Edits to a minibinder against a Deinococcus lipoprotein

The target was a lipoprotein from Deinococcus, or possibly one domain of it.

Target sequence: MKKSLFLASIVLLLTGCAENNAPTAKPEISLSAGRVTVVSGASEVTTEINLTRRNGHAEEVTLSVSGMPQGMCAVFEKSVLSASETVAKLRLKAINVPSQLYKLTVTADSPSAKTSTTLEVIVNIAD

Starting binder sequence: QSEEELERELEMLLRQFERQARQILKAIENTDDPRERRRLERAFEETREWFVRQFLRILRAAQ

Every structure here, and every gain, loss or tie, was computed rather than measured.

The first design made two binder edits, Q20R and R39N. In helix 1, Q20 had hydrogen-bonded to the backbone of target P69, G71 and M72 and rested against target C73. In helix 2, R39 had lain against target N96. The design ranked far worse than the start and could not be placed reliably on the target. Arginine may have been unable to reproduce glutamine's backbone bonds, though the two edits could not be separated.

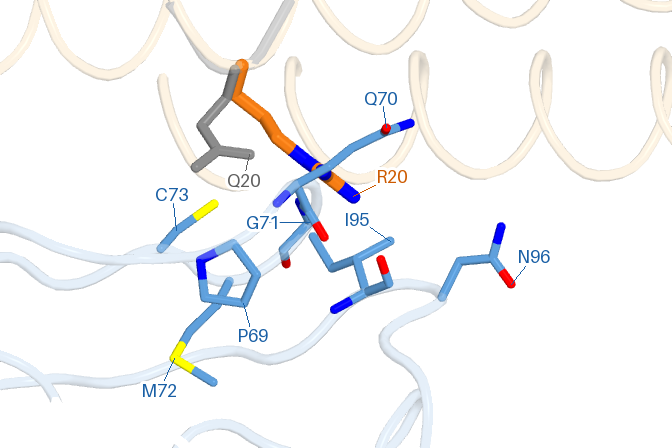
Q20R laid onto the earlier design's pose near target P69, G71, M72 and C73, with the old side chain gray, the new one orange and target residues blue. Each close-up shows one of several predicted models, with close polar atoms joined by dashes; the text counts only contacts that most of the models share.

F51L, also made on the starting binder, replaced a helix 2 phenylalanine that sat against target C73. The calculation strongly disfavored it. Leucine lost that contact and only grazed target V75, although binder E9 picked up target K78. Greasiness alone was apparently not enough here, and a branched side chain may have fitted less well than a flat ring.

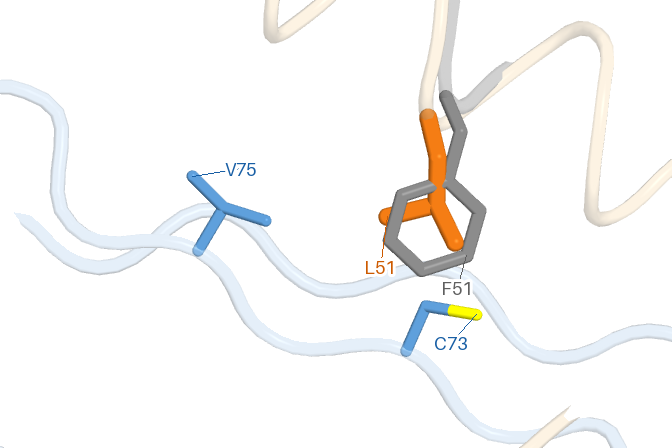
F51L beside target C73 and V75.

Next came Q1V, Q16R, Q23K and E46L. Q1 had no lasting contact, Q16 touched target M68 and hydrogen-bonded to the backbone of target A74, Q23 met target Q70, and E46 met target I95. This design ranked much worse, and its binding position was uncertain. Losing the backbone bond from Q16 was one possible cause among several.

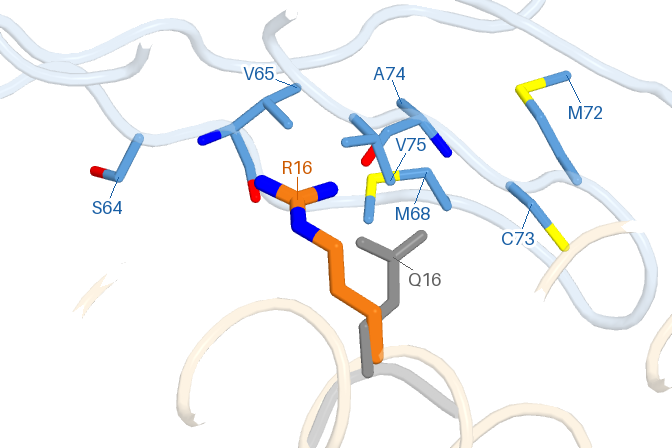
Q16R laid onto the earlier design's pose near target M68, C73 and A74.

T47V changed a helix 2 threonine that only brushed target C73 and I95. The calculation favored it by a wide margin, and it became the running best. Valine settled against both residues, and binder Q20 gained contact with target Q70. Valine has nearly threonine's shape, with a methyl in place of the hydroxyl, so it probably suited this nonpolar patch by removing a polar group without adding bulk.

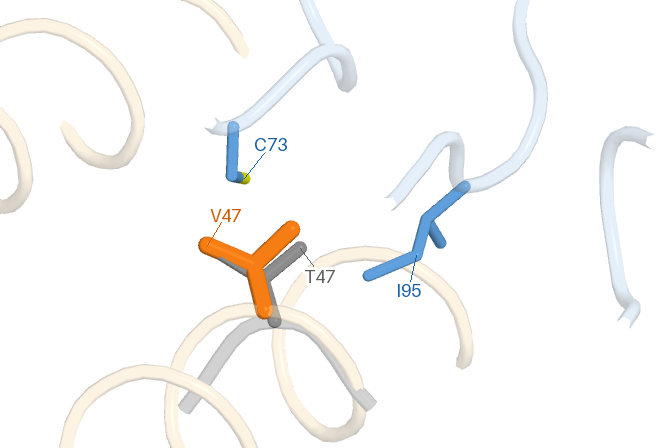
T47V beside target C73 and I95.

With V47 in place, the next design combined Q20M, Q23E, I24M and V47I. Q20 had supplied its backbone bonds, Q23 and I24 had flanked target Q70, and V47 had covered target C73 and I95. The result ranked far worse. I47 kept valine's contacts, but M20 retained only target C73, while E23 and M24 scarcely reached target Q70. Methionine cannot replace an amide's hydrogen bonding, so a weakened hold on this target loop was a plausible explanation.

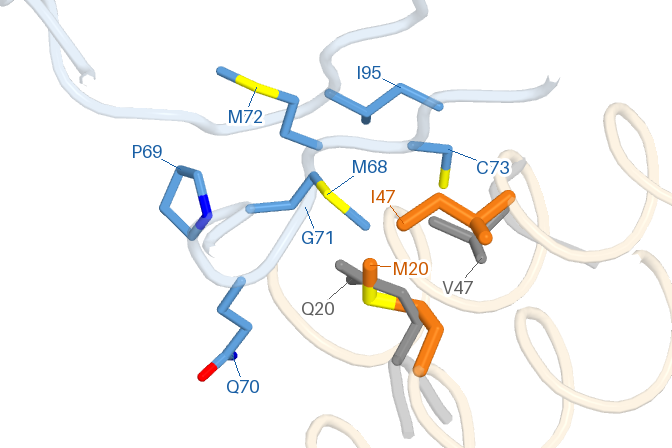
Q20M and V47I with the target's M68 to C73 stretch and I95.

A43L and V47A shifted bulk along helix 2, where A43 had lightly touched target I95 and N96 and V47 had lain against target C73 and I95. The pair was heavily disfavored. Leucine made fuller contact with both of its neighbors, but alanine lost target C73 and hardly reached target I95. Binder Q16 and R39 also lost contact with target M68 and N96, respectively. Bulk at 43 seemingly did not compensate for a gap at 47.

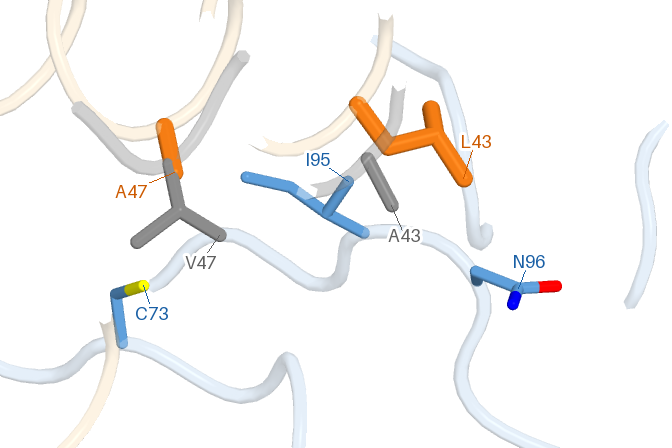
A43L and V47A near target C73, I95 and N96.

Q20E and R39P altered the glutamine bonded to the backbone of target P69, G71 and M72 and the arginine beside target N96. The design ranked far below the running best, with no dependable placement. Glutamate resembles glutamine in shape but cannot donate a hydrogen bond from its charged side chain, and proline tends to disrupt helices. Either could have been responsible.

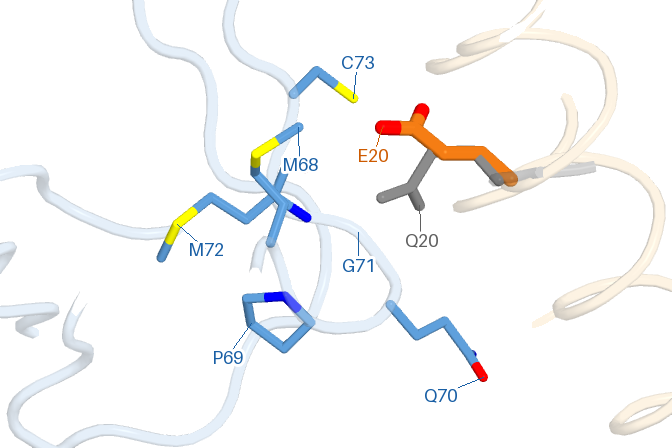
Q20E laid onto the earlier design's pose along the target's M68 to C73 stretch.

The following design carried E18R, Q23S, T31S and R39K. Neither E18 in helix 1 nor T31 in the binder's loop had a steady target contact, while Q23 leaned on target Q70 and R39 on target N96. It ranked better, and all four edits were carried forward. S23 hydrogen-bonded to target Q70, K39 stayed against target N96, and R18 and S31 remained without steady partners. The short serine's new bond may have helped, but no design tested it alone.

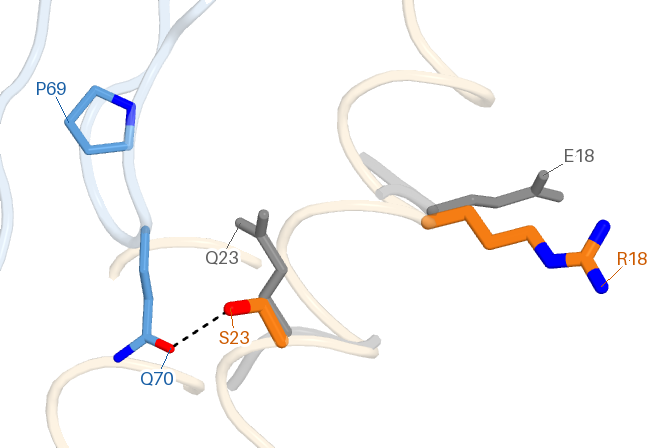
Q23S and E18R, with target P69 and Q70.

E9S, S23T, I24V and A43Y were then tried together. E9 had hydrogen-bonded to the side chain and backbone of target S79, S23 and I24 had engaged target Q70, and A43 had skimmed target I95 and N96. The calculation strongly disfavored the set. Y43 made extensive contact, including hydrogen bonds to target Q70 and the backbone of target G71. However, T23 lacked serine's bond, V24 drew away from target Q70, and S9 kept only its side-chain bond to target S79. Binder Q20 also lost its bond to target P69, and binder V47 lost target C73. The large tyrosine may have made its contacts at its neighbors' expense.

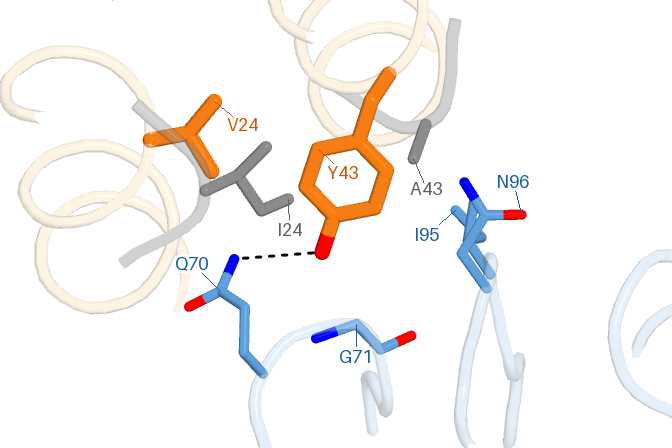
A43Y and I24V near target Q70, G71, I95 and N96.

E5Q removed a negative charge early in helix 1 that lay close to the like charge of target E60. The ranking was essentially unchanged, and the edit was not kept. Q5 rested against target V80, and binder K39 gained a hydrogen bond to target N96. The apparent repulsion had probably cost little, perhaps because water screened it.

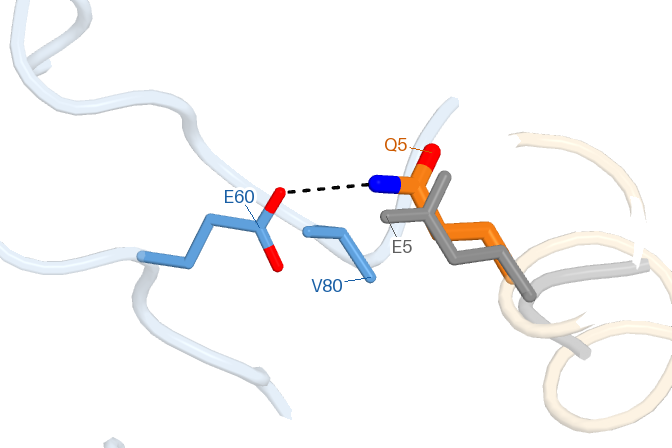
E5Q beside target E60 and V80.

Another design brought together L13Q, S23N, A43I and F51L. L13 had lain against target V75, S23 had bonded to target Q70, A43 had grazed target I95 and N96, and F51 had covered target C73. It ranked much worse. Q13 bonded to the backbone of target F76 and I43 met target N96, but N23 had no steady partner and L51 again left target C73. Binder Q16 and Q20 lost their bonds to the backbone of target A74 and P69, respectively. F51L had already been costly alone, so the other edits could not be judged.

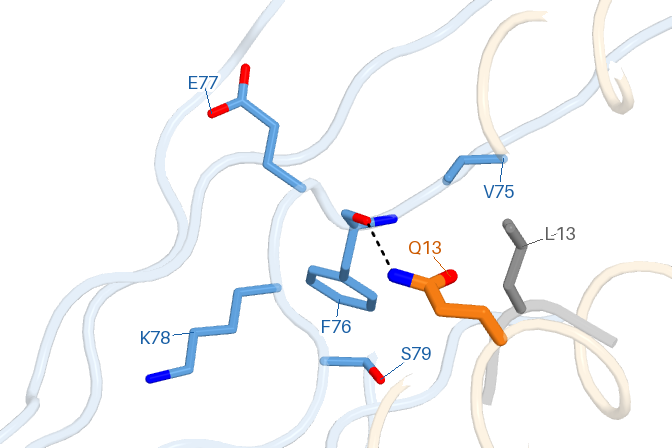
L13Q near target V75 and F76, with the old binder laid onto the new pose.

F51H exchanged the phenyl ring against target C73 for a smaller, more polar ring. It ranked about level with the running best, which kept F51. Histidine preserved the contact, while nearby interactions shifted, with binder Q54 reaching target V75 and binder W50 leaving target R91. Set beside the leucine result, this suggested that a flat ring mattered more than hydrophobicity.

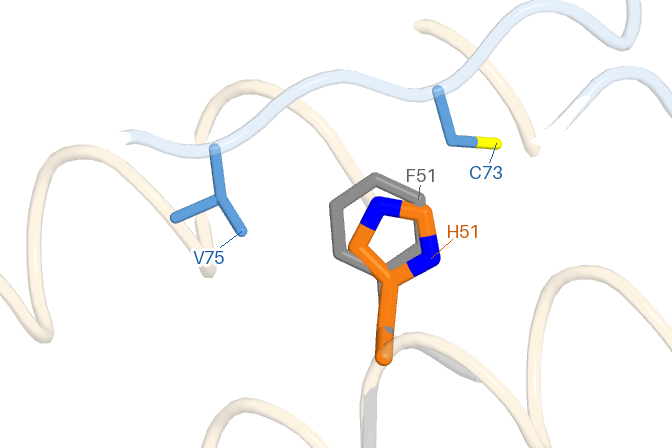
F51H beside target C73 and V75.

F51K put a flexible, charged chain in place of the same ring on target C73. The design ranked far worse. Lysine still touched that cysteine, but binder Q20 lost its bonds to the backbone of target P69 and G71, and binder R57 lost its bond to the backbone of target E77. Contact alone was evidently insufficient. A ring may have held the helices in a position that lysine could not maintain.

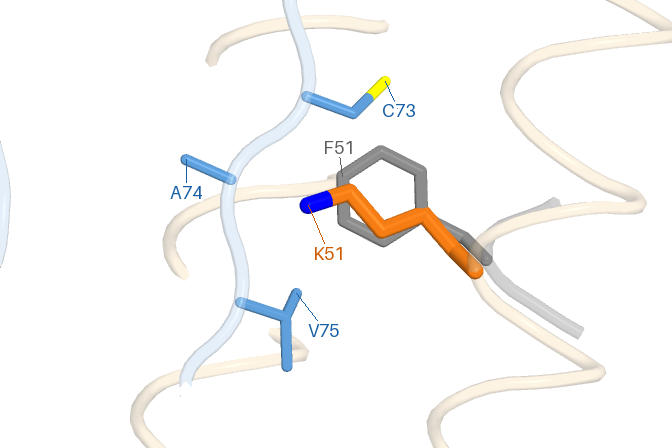
F51K near target C73, A74 and V75.

E9Q and W50Y made one edit in each helix. E9 had hydrogen-bonded to target S79, and W50 had bonded to target E44 while lying across target C73, V75, R91 and K93. The calculation favored this design, and it became the running best. Q9 touched target S79 without the hydrogen bonds. Y50 kept the bond to target E44, lay closer against it, and retained target C73 and K93. Binder Q54 met target V75, and binder R57 bonded to the backbone of target F76. The smaller ring may have let helix 2 settle more closely, though the credit belonged to the pair.

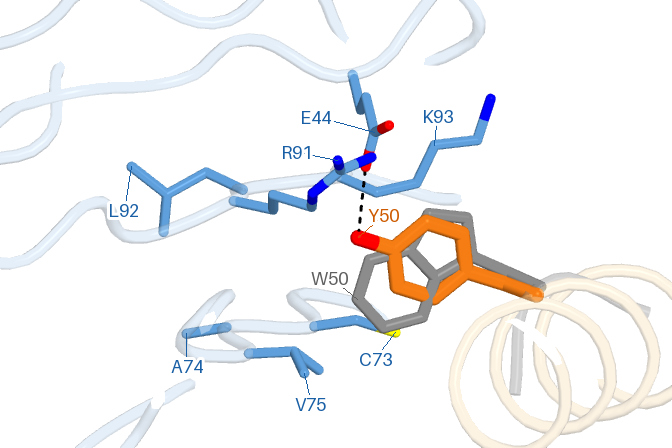
W50Y among target E44, C73, V75, R91 and K93.

Q20Y changed only the glutamine that bonded to the backbone of target P69, G71 and M72 and touched target Q70. It was strongly disfavored. Tyrosine kept the touch but none of the bonds. Binder R57 also lost its hold on target F76 and E77, forming a salt bridge with target E44 instead. This was the clearest evidence that the loop's backbone called for glutamine's amide, and it agreed with the earlier designs containing arginine, methionine or glutamate there.

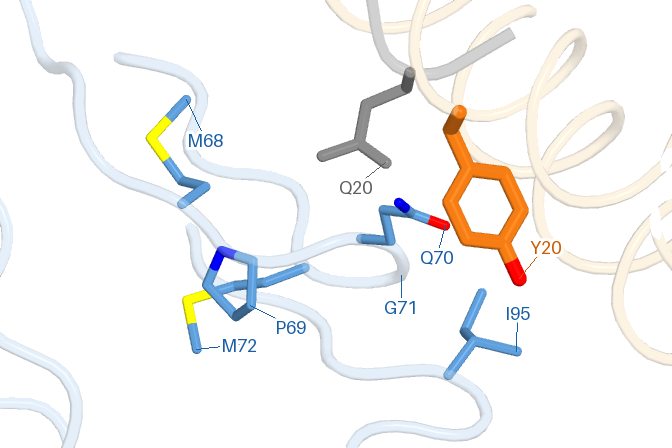
Q20Y near target P69, Q70, G71 and M72.

E5Y, R19Y, L40A and E46R came next. E5 had sat by target E60 and V80, R19 had brushed target M68, L40 had brushed target Q70 and N96, and E46 had rested on target I95. The combination ranked far worse and yielded no trustworthy model of the complex. The mostly light original contacts did not explain so large a drop.

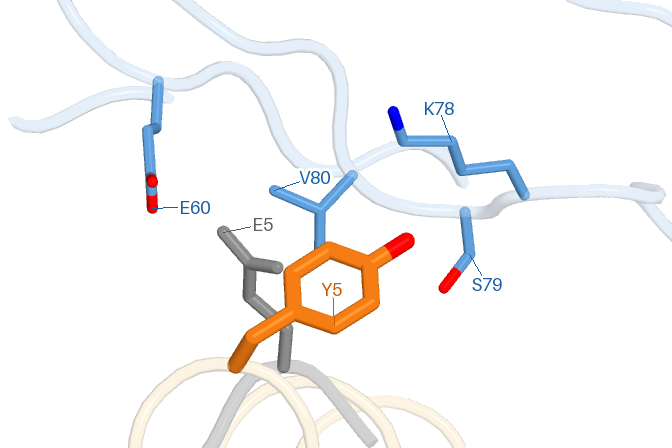
E5Y near target E60, S79 and V80.

L13I, I24K, K39H and F51L replaced residues that touched target V75, Q70, N96 and C73, respectively. The calculation disfavored this design by a large margin and left its position on the target unresolved. F51L was again a likely contributor, and lysine at 24 may have added to the cost by replacing a nonpolar side chain with a charged one.

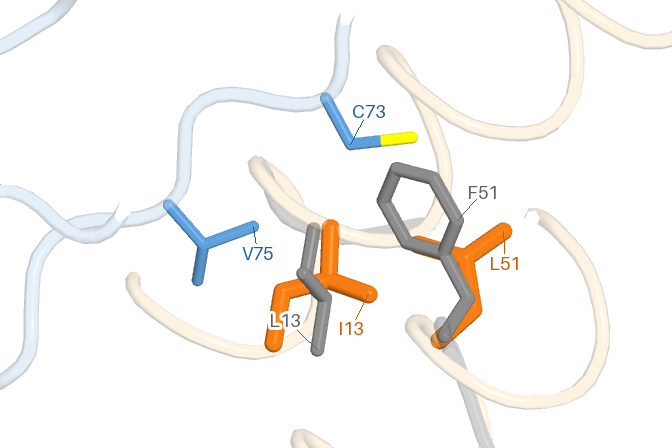
L13I and F51L laid onto the earlier design's pose near target C73 and V75.

A further design combined E5K, Q9S, M12N and F51Q. E5 had been near target E60 and V80, Q9 against target S79, M12 against target T62, and F51 against target C73. It ranked much worse, again without a reliable placement. Any attraction between K5 and target E60 did not rescue it. Losing the ring at 51 fitted the earlier pattern, though the shorter side chains at 9 and 12 could also have mattered.

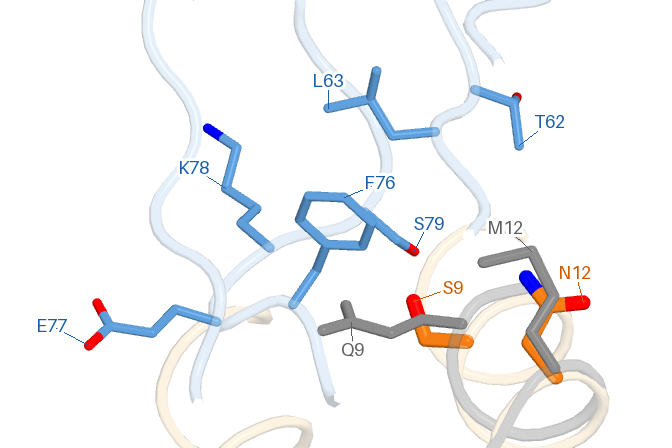
Q9S and M12N laid onto the earlier design's pose near target T62 and S79.

The best design overall was the one that added E9Q and W50Y to the retained T47V, E18R, Q23S, T31S and R39K. It ranked far better than the start, and its interface was predicted with confidence.

Final binder sequence: QSEEELERQLEMLLRQFRRQARSILKAIENSDDPRERRKLERAFEEVREYFVRQFLRILRAAQ

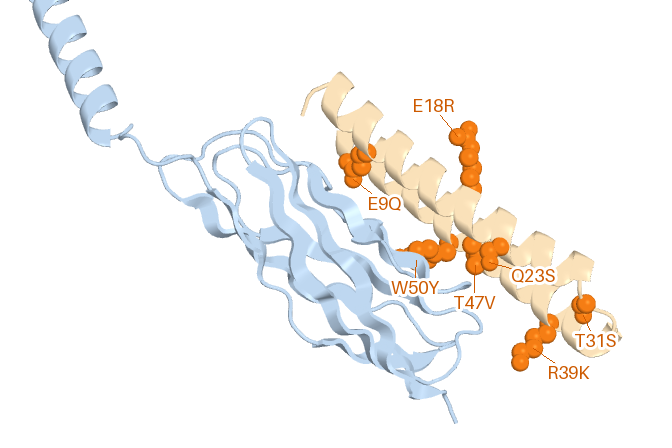
The whole final complex, with the target pale blue, the binder pale orange and side chains that differ from the start shown as orange spheres.

For this target, the predictions favored an interface built around three binder positions. Position 20 called for glutamine, bonded to the backbone of target P69, G71 and M72. Position 47 suited a compact nonpolar valine against target C73 and I95. Position 51 needed a flat ring on target C73, with phenylalanine and histidine doing about equally well.

Support was less direct for binder Y50 beside target E44 and K93, S23 bonded to target Q70, and Q9 against target S79, since each arrived with other edits. The modelled interface also used binder L13 on target V75, I24 on target Q70, and Q16 and R57 bonded to the target's backbone, none of which was tested alone.

The predictions argued against replacing the amide at 20, leaving a hydroxyl at 47, or putting leucine or lysine at 51. Every design with a larger residue at 43 also ranked worse, though always alongside other edits, and neutralizing E5 brought no computed benefit. New contacts were generally not favored when they came at the expense of the backbone bonds or the close fit around target C73.